Design review: a minibinder against the RimM PRC barrel domain

A loop tryptophan near the end of the target chain marked this site, together with a loop tyrosine and a hydrophobic patch of strand residues. The target was the PRC barrel domain of ribosome maturation factor RimM from Dichelobacter nodosus. All structures and binding outcomes here were computed, not measured.

Target sequence: NGQYYWTDVLGLTVINRSGEHLGKVCDIFETGANDVLVINKDGQEYLIPFISERYIDRIDFENKYLYVDWQMAW

Starting 87-residue binder: MSLEEMKEMIKEAGEILEKDEEAGRAAFNEAVKRIREVESIEFLDELAEFADELVEETKDSLTRAHFNWVLANIFRNIRNLLKKMAQ

Structure prediction before any mutation:
């Protein structure tokens, strides 16, 4: 269910397929059918669409990594 | 960038996404980058209203999710600007 999911994802380090560290998850909020991740990178907040099965590759809870298929336009 | 140009950029990103996901994601990312540069709350309010209309009109779930993401970025930017004004 959604509550356990949110508490499990906070604080994870987000890494994309290029190996880029995008930041750490500091918040998640719901936008209807899909959620949005808020990440912190160097004191700035950015948003990533949290689209399960499409842009989330895997979650490594043991090592605290969230692997995504997303490229930022820094 | 004018409000109308920003609206067109967002709408076009959705059209591109439905035809070419990679290109569409890049177009959406550029739109969000431009939104982060806007410092007018009035501009952002009008843009949010437009983005919300796109969410309501869009049947494709992936495209609608991206419009929702744009809307979230707009609201977050408004929140950040309001915080600055309170300091």
């Amino acid at each position: 269910n959604g509550q356990y999911y949110w508490t499990d994802v906070l604080g994870l380090t987000v890494i994309n397929r290029s190996g880029e560290h995008l930041g750490k998850v500091c918040d998640i909020f719901e936008t209807g059918a899909n959620d949005v991740l808020v990440i912190n990178k160097d004191g700035q907040e950015y948003l990533i669409p949290f689209i399960s099965e499409r842009y989330i590759d895997r979650i490594d809870f043991e090592n605290k990594y969230l692997y995504v298929d997303w490229q930022m336009a820094w | 960038m004018s409000l109308e140009e920003m609206k067109e950029m967002i709408k076009e990103a959705g059209e591109i996404l439905e035809k070419d996901e990679e290109a569409g994601r890049a177009a959406f990312n550029e739109a969000v980058k431009r939104i982060r540069e806007v410092e007018s709350i009035e501009f952002l309010d009008e843009l949010a209203e437009f983005a919300d209309e796109l969410v309501e009109e869009t049947k494709d779930s992936l495209t609608r999710a991206h419009f929702n993401w744009v809307l979230a970025n707009i609201f977050r930017n408004i929140r950040n600007l309001l915080k600055k004004m309170a300091q």

In the starting model, binder helix 4 set W69 against target V36, L47, I48, P49 and W70. From binder helix 2, E21 and R25 formed salt bridges with target R54 and D69, respectively. Below, residues belong to the binder unless marked as the target's.

Candidate 1. R25→Q + E56→R + N68→E + R76→H left the binder about as potent as the starting design in prediction. Q25 gave up the salt bridge to target D69 but hydrogen-bonded to target Y55, and E68 added a hydrogen bond to target T31. H76 replaced the salt bridge to target E45 with a hydrogen bond, while position 56 had no lasting contact. Gains and losses may have cancelled, and the start remained the current lead.

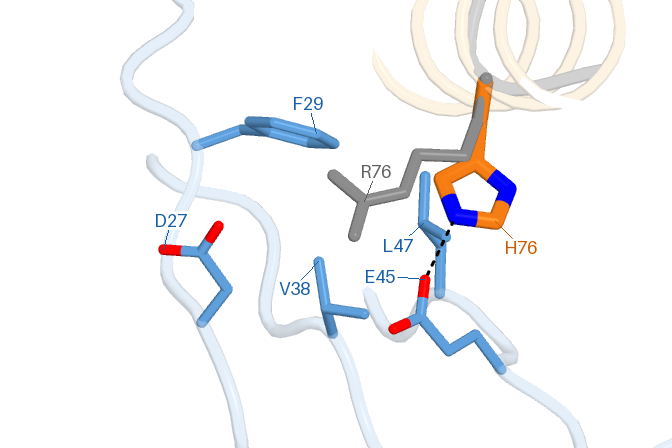
R76→H near target F29, V38, E45 and L47, with the old side chain gray, the new one orange and target residues blue. Throughout, dashed lines are the polar contacts of just the one model drawn; only those that persist from model to model count as bonds in the text.

Candidate 2. For N68→S + W69→Y, the predicted verdict was much worse. No reliable binding arrangement emerged, so new contacts could not be read. N68 had rested on target T31, while W69 had covered the hydrophobic patch and hydrogen-bonded to the target L47 backbone. The smaller tyrosine plausibly could not do both jobs, though neither edit was tested alone.

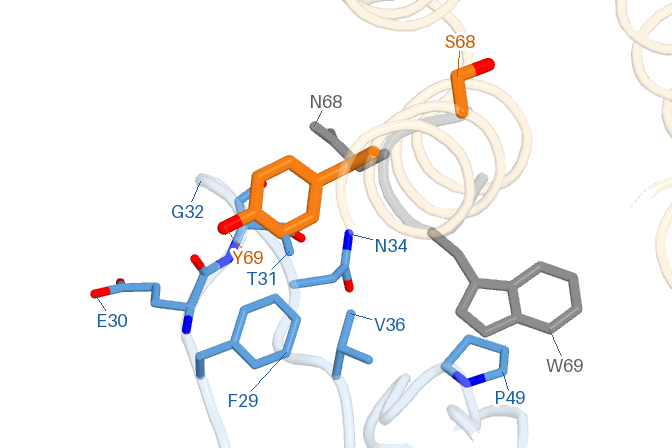
N68→S + W69→Y, overlaid on the earlier design's pose, near target T31, N34, V36 and P49.

Candidate 3. After E53→R + R76→H, predicted affinity increased. H76 again hydrogen-bonded to target E45 and lay against target L47, dropping arginine's contact with target V38. Position 53 stayed out of the interface. A compact polar ring may have suited this partly hydrophobic spot, but the credit could not be divided. Both edits entered the current lead.

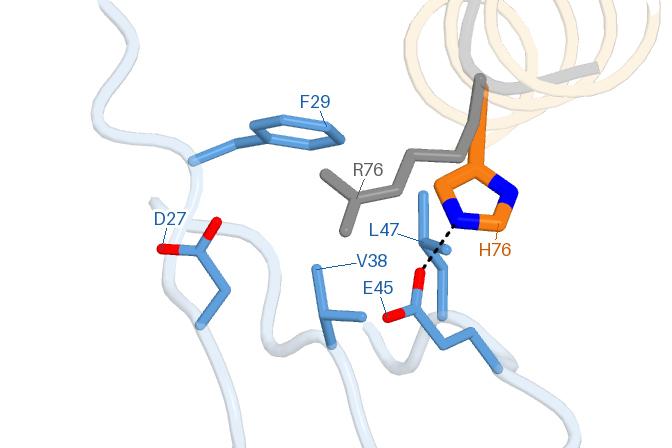
R76→H beside target F29, V38, E45 and L47.

Candidate 4. With N29→Q, the modelled binder gripped the target less well. Q29 kept the hydrogen bond to the target Q71 backbone but leaned on target W70 instead of A73, and N68 lost its hydrogen bond to target T31. The extra methylene may have disturbed the fit, and N29 stayed.

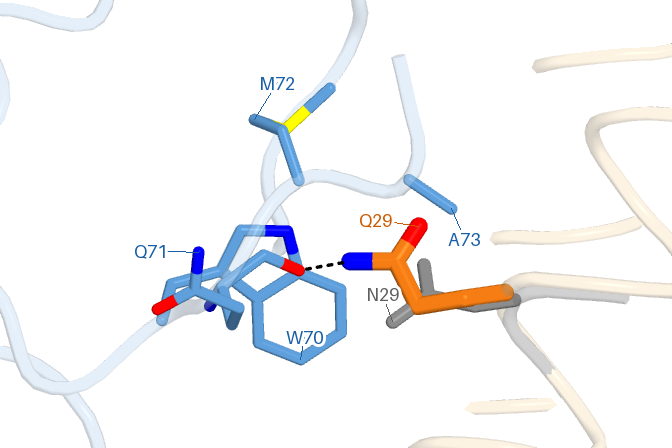
N29→Q beside target W70, Q71 and A73.

Candidate 5. Computed binding after R25→Q + N68→R was worse than that of the current lead. Q25 again traded its bonds to target D69 for one to target Y55. N68 had hydrogen-bonded to target T31 and N34, whereas R68 only grazed target T31 and A33. The binder shifted, and R36 lost its bond to the target E45 backbone. Weakening polar anchors on both helices was a likely cause.

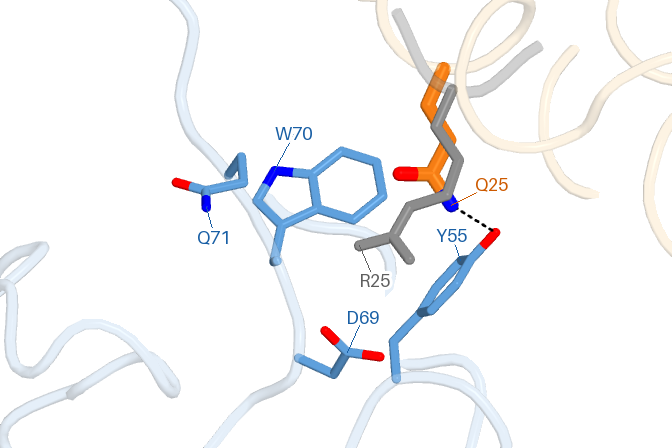
R25→Q near target Y55, D69 and W70.

Candidate 6. N29→Q + N68→Q was predicted to make the binder less potent. Q29 lost the bond to the target Q71 backbone, and Q68 left target T31 and N34 for P49 and I51. The binder moved, separating E21 from its bonds with target R54 and Y55. New contacts, including a hydrogen bond from S61 to target R54, apparently did not compensate.

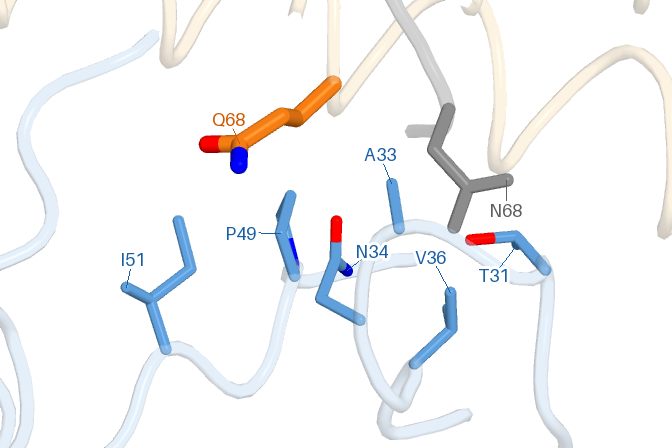
N68→Q among target T31, N34, P49 and I51.

Candidate 7. In a word, the prediction for F75→K was better. Neither side chain held a lasting target contact, and R25 lost its packing against target D69, so the contacts did not explain the gain. Lysine may simply have suited a position outside the interface better than an aromatic ring. K75 joined the current lead.

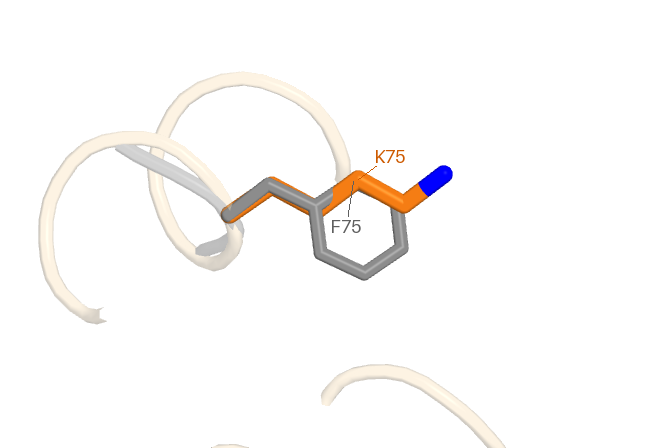
F75→K, with no target residue near enough to draw.

Candidate 8. Following N68→Q, expected affinity stayed about level. Asparagine's hydrogen bonds to target T31 and N34 gave way to glancing contact, suggesting that those bonds were dispensable in this design. The current lead kept N68.

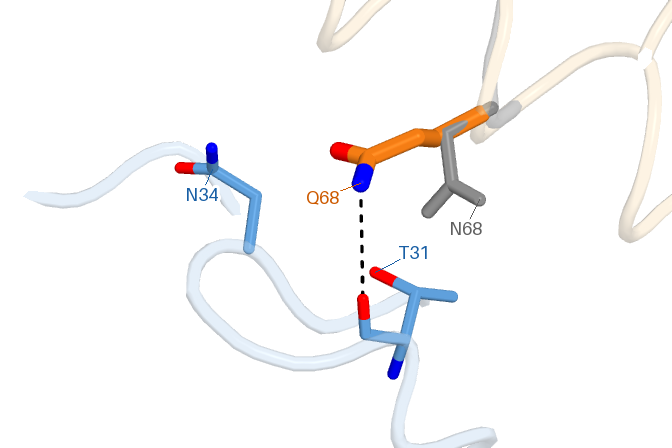
N68→Q beside target T31 and N34.

Candidate 9. With K33→Y + R36→K + H66→D + A72→I, the predicted grip was far weaker, and the binder could not be placed reliably. Previously, H66 had hydrogen-bonded to target Y55, A72 had sat against target V36, R36 had engaged target Y46 and A73, and K33 had brushed target A73 and W74. A partly buried charge at 66 or crowding at 72 could have been responsible, but neither was isolated.

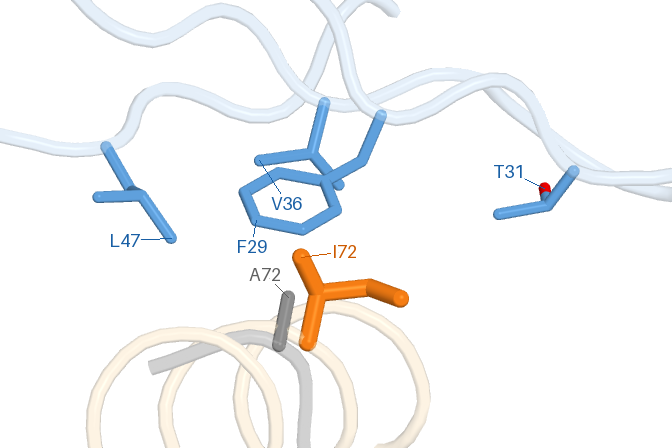
A72→I near target F29, T31, V36 and L47.

Candidate 10. Modelled binding after E21→Q fell below that of the current lead. Glutamate had formed a salt bridge with target R54 and both touched and hydrogen-bonded to target Y55. Glutamine made only a hydrogen bond to target R54. Since the two side chains are similar in size, the negative charge probably mattered.

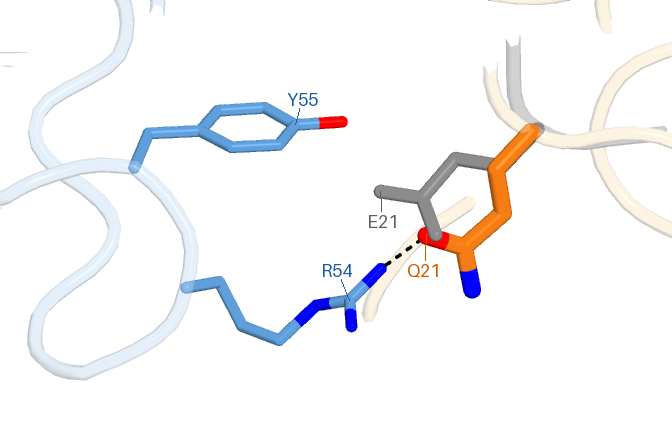
E21→Q beside target R54 and Y55.

Candidate 11. R36→N + L62→I + H76→F + R79→M left computed potency about equal. N36 and M79 made no lasting contact, and I62 kept target R54 but lost I51 and Y55. F76 exchanged the hydrogen bond to target E45 for added contact with target V38. Elsewhere, N29 and H66 lost hydrogen bonds, while R25, A26 and N29 met target W74. New packing may have offset the losses, and the edits were not kept.

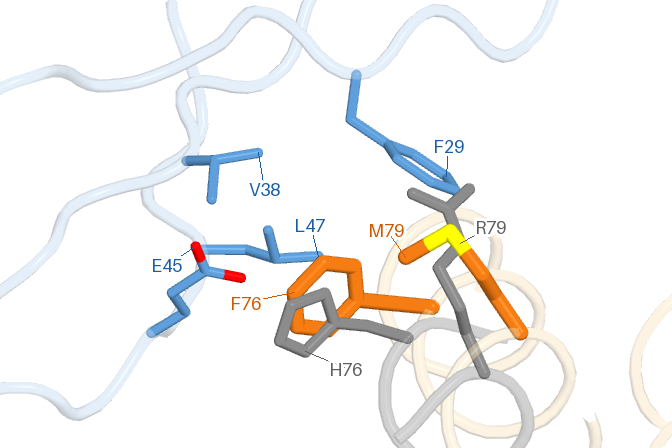
H76→F + R79→M near target F29, V38, E45 and L47.

Candidate 12. Summed up briefly, E8→Q + E22→D + F28→L + K83→R was predicted to be far better. None of these positions held a stable target contact before or after. However, N29 and H66 gained packing against target W70, and K33 against target W74. The benefit was probably indirect, perhaps through a change in how the helices settled, and could not be assigned to one edit. All four were carried forward.

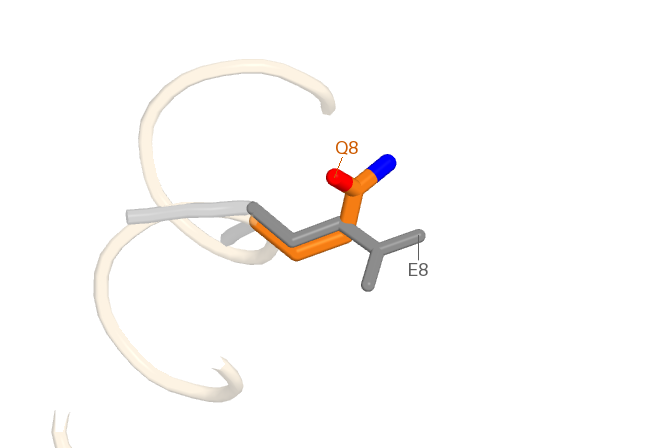
E8→Q, with no target residue close enough to show.

Candidate 13. On R25→L, predicted affinity dropped sharply. Arginine had lain against target Y55 and W70 while bonding to both the side chain and backbone of target D69. Leucine, unable to make those bonds, touched only target W74, and E21 lost hold of target Y55. New salt bridges from R79 to target D27 and from R83 to target E45 did not make up the difference.

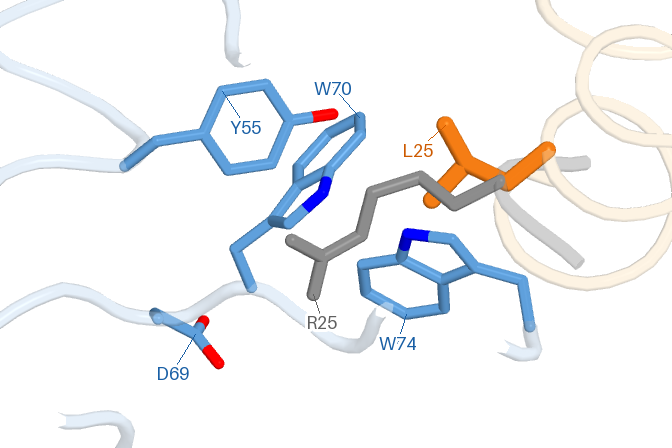
R25→L among target Y55, D69, W70 and W74.

Candidate 14. With R25→L + N29→K + K33→R + L47→A, the binder was expected to grip far worse. This time L25 kept contact with target Y55 and W70, but the bonds to target D69 were gone, as was E21's hold on target Y55. K29 retained its bond to the target Q71 backbone, although K29, R33 and R36 each lost an interaction with target A73. Binder position 47 remained outside the interface. Packing alone seemed unable to replace arginine, though the other edits may have contributed.

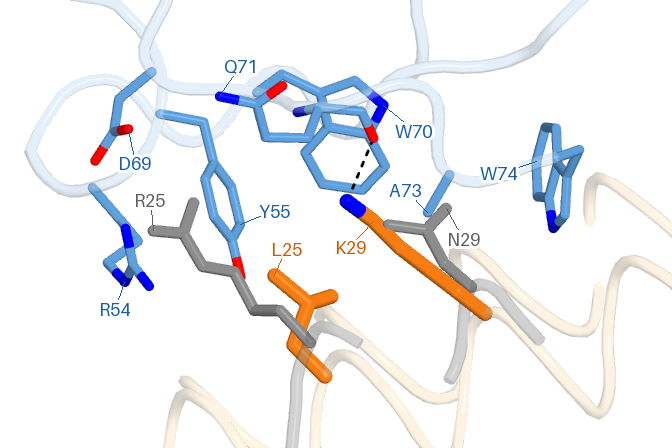
R25→L + N29→K near target Y55, D69, W70, Q71 and A73.

Candidate 15. Predicted binding after K33→R + N77→R was on par with that of the current lead. R33 lay against target A73 and W74 as lysine had, consistent with either long, basic side chain serving there. Position 77 made no persistent contact in either form. Neither edit was kept.

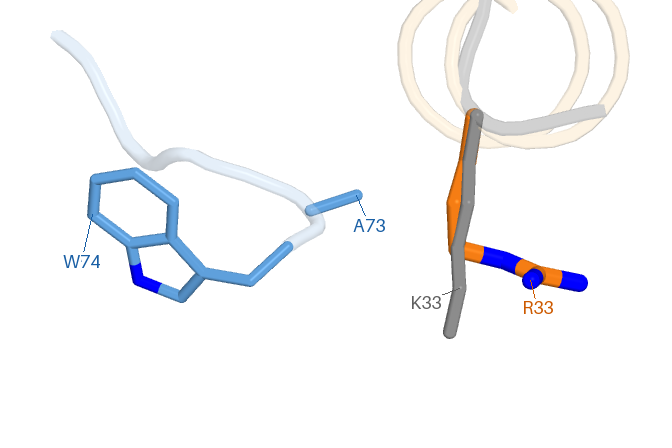
K33→R beside target A73 and W74.

Candidate 16. R25→L + N29→H + K33→R + E46→R rendered the modelled binder far less potent. L25 abandoned target Y55, D69 and W70 for W74, and H29 touched target W70 and W74 without the bond to the target Q71 backbone. R33 lost its contacts, and binder position 46 had no steady ones before or after. E21 again let go of target Y55, a loss shared by every candidate with L25, which suggested that R25 helped organize this polar cluster.

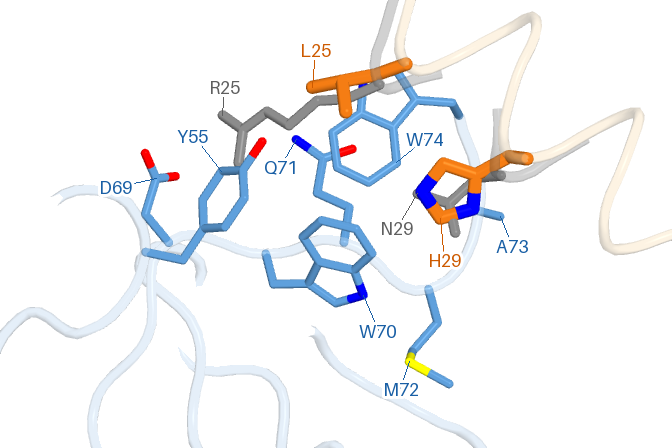
R25→L + N29→H near target Y55, D69, W70, Q71 and W74.

The best design overall was candidate 12, predicted to bind far better than the start. It carried E8→Q + E22→D + F28→L + E53→R + F75→K + R76→H + K83→R.

Final sequence: MSLEEMKQMIKEAGEILEKDEDAGRAALNEAVKRIREVESIEFLDELAEFADRLVEETKDSLTRAHFNWVLANIKHNIRNLLRKMAQ

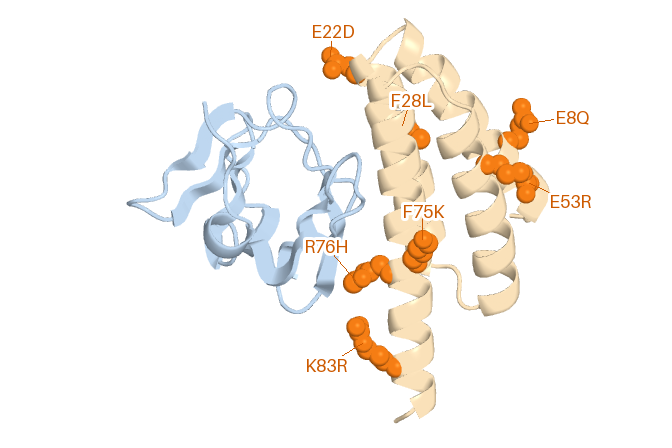
The final complex, with the target pale blue, the binder pale orange and side chains that differ from the start as orange spheres.

On binder helix 4, the predictions favored a large aromatic, W69, over the target's hydrophobic patch, with small alanines at 65 and 72 and H66 hydrogen-bonding to target Y55. These preferences rested on contacts and combined edits rather than single changes. H76 fitted beside target F29, E45 and L47, although phenylalanine was tolerated there in combination. Position 68 accepted either amide when changed alone.

On helix 2, the predictions favored a negative charge at 21 for target R54 and Y55, arginine at 25 for target D69, and a short amide at 29 for the target Q71 backbone. Either lysine or arginine served at 33. They argued against leucine at 25, neutralizing E21 or lengthening N29, and, less certainly, against shrinking W69, an acid at 66 or bulk at 72. Every predicted gain included edits outside the interface, so the favored approach was to preserve these anchors and vary the scaffold around them.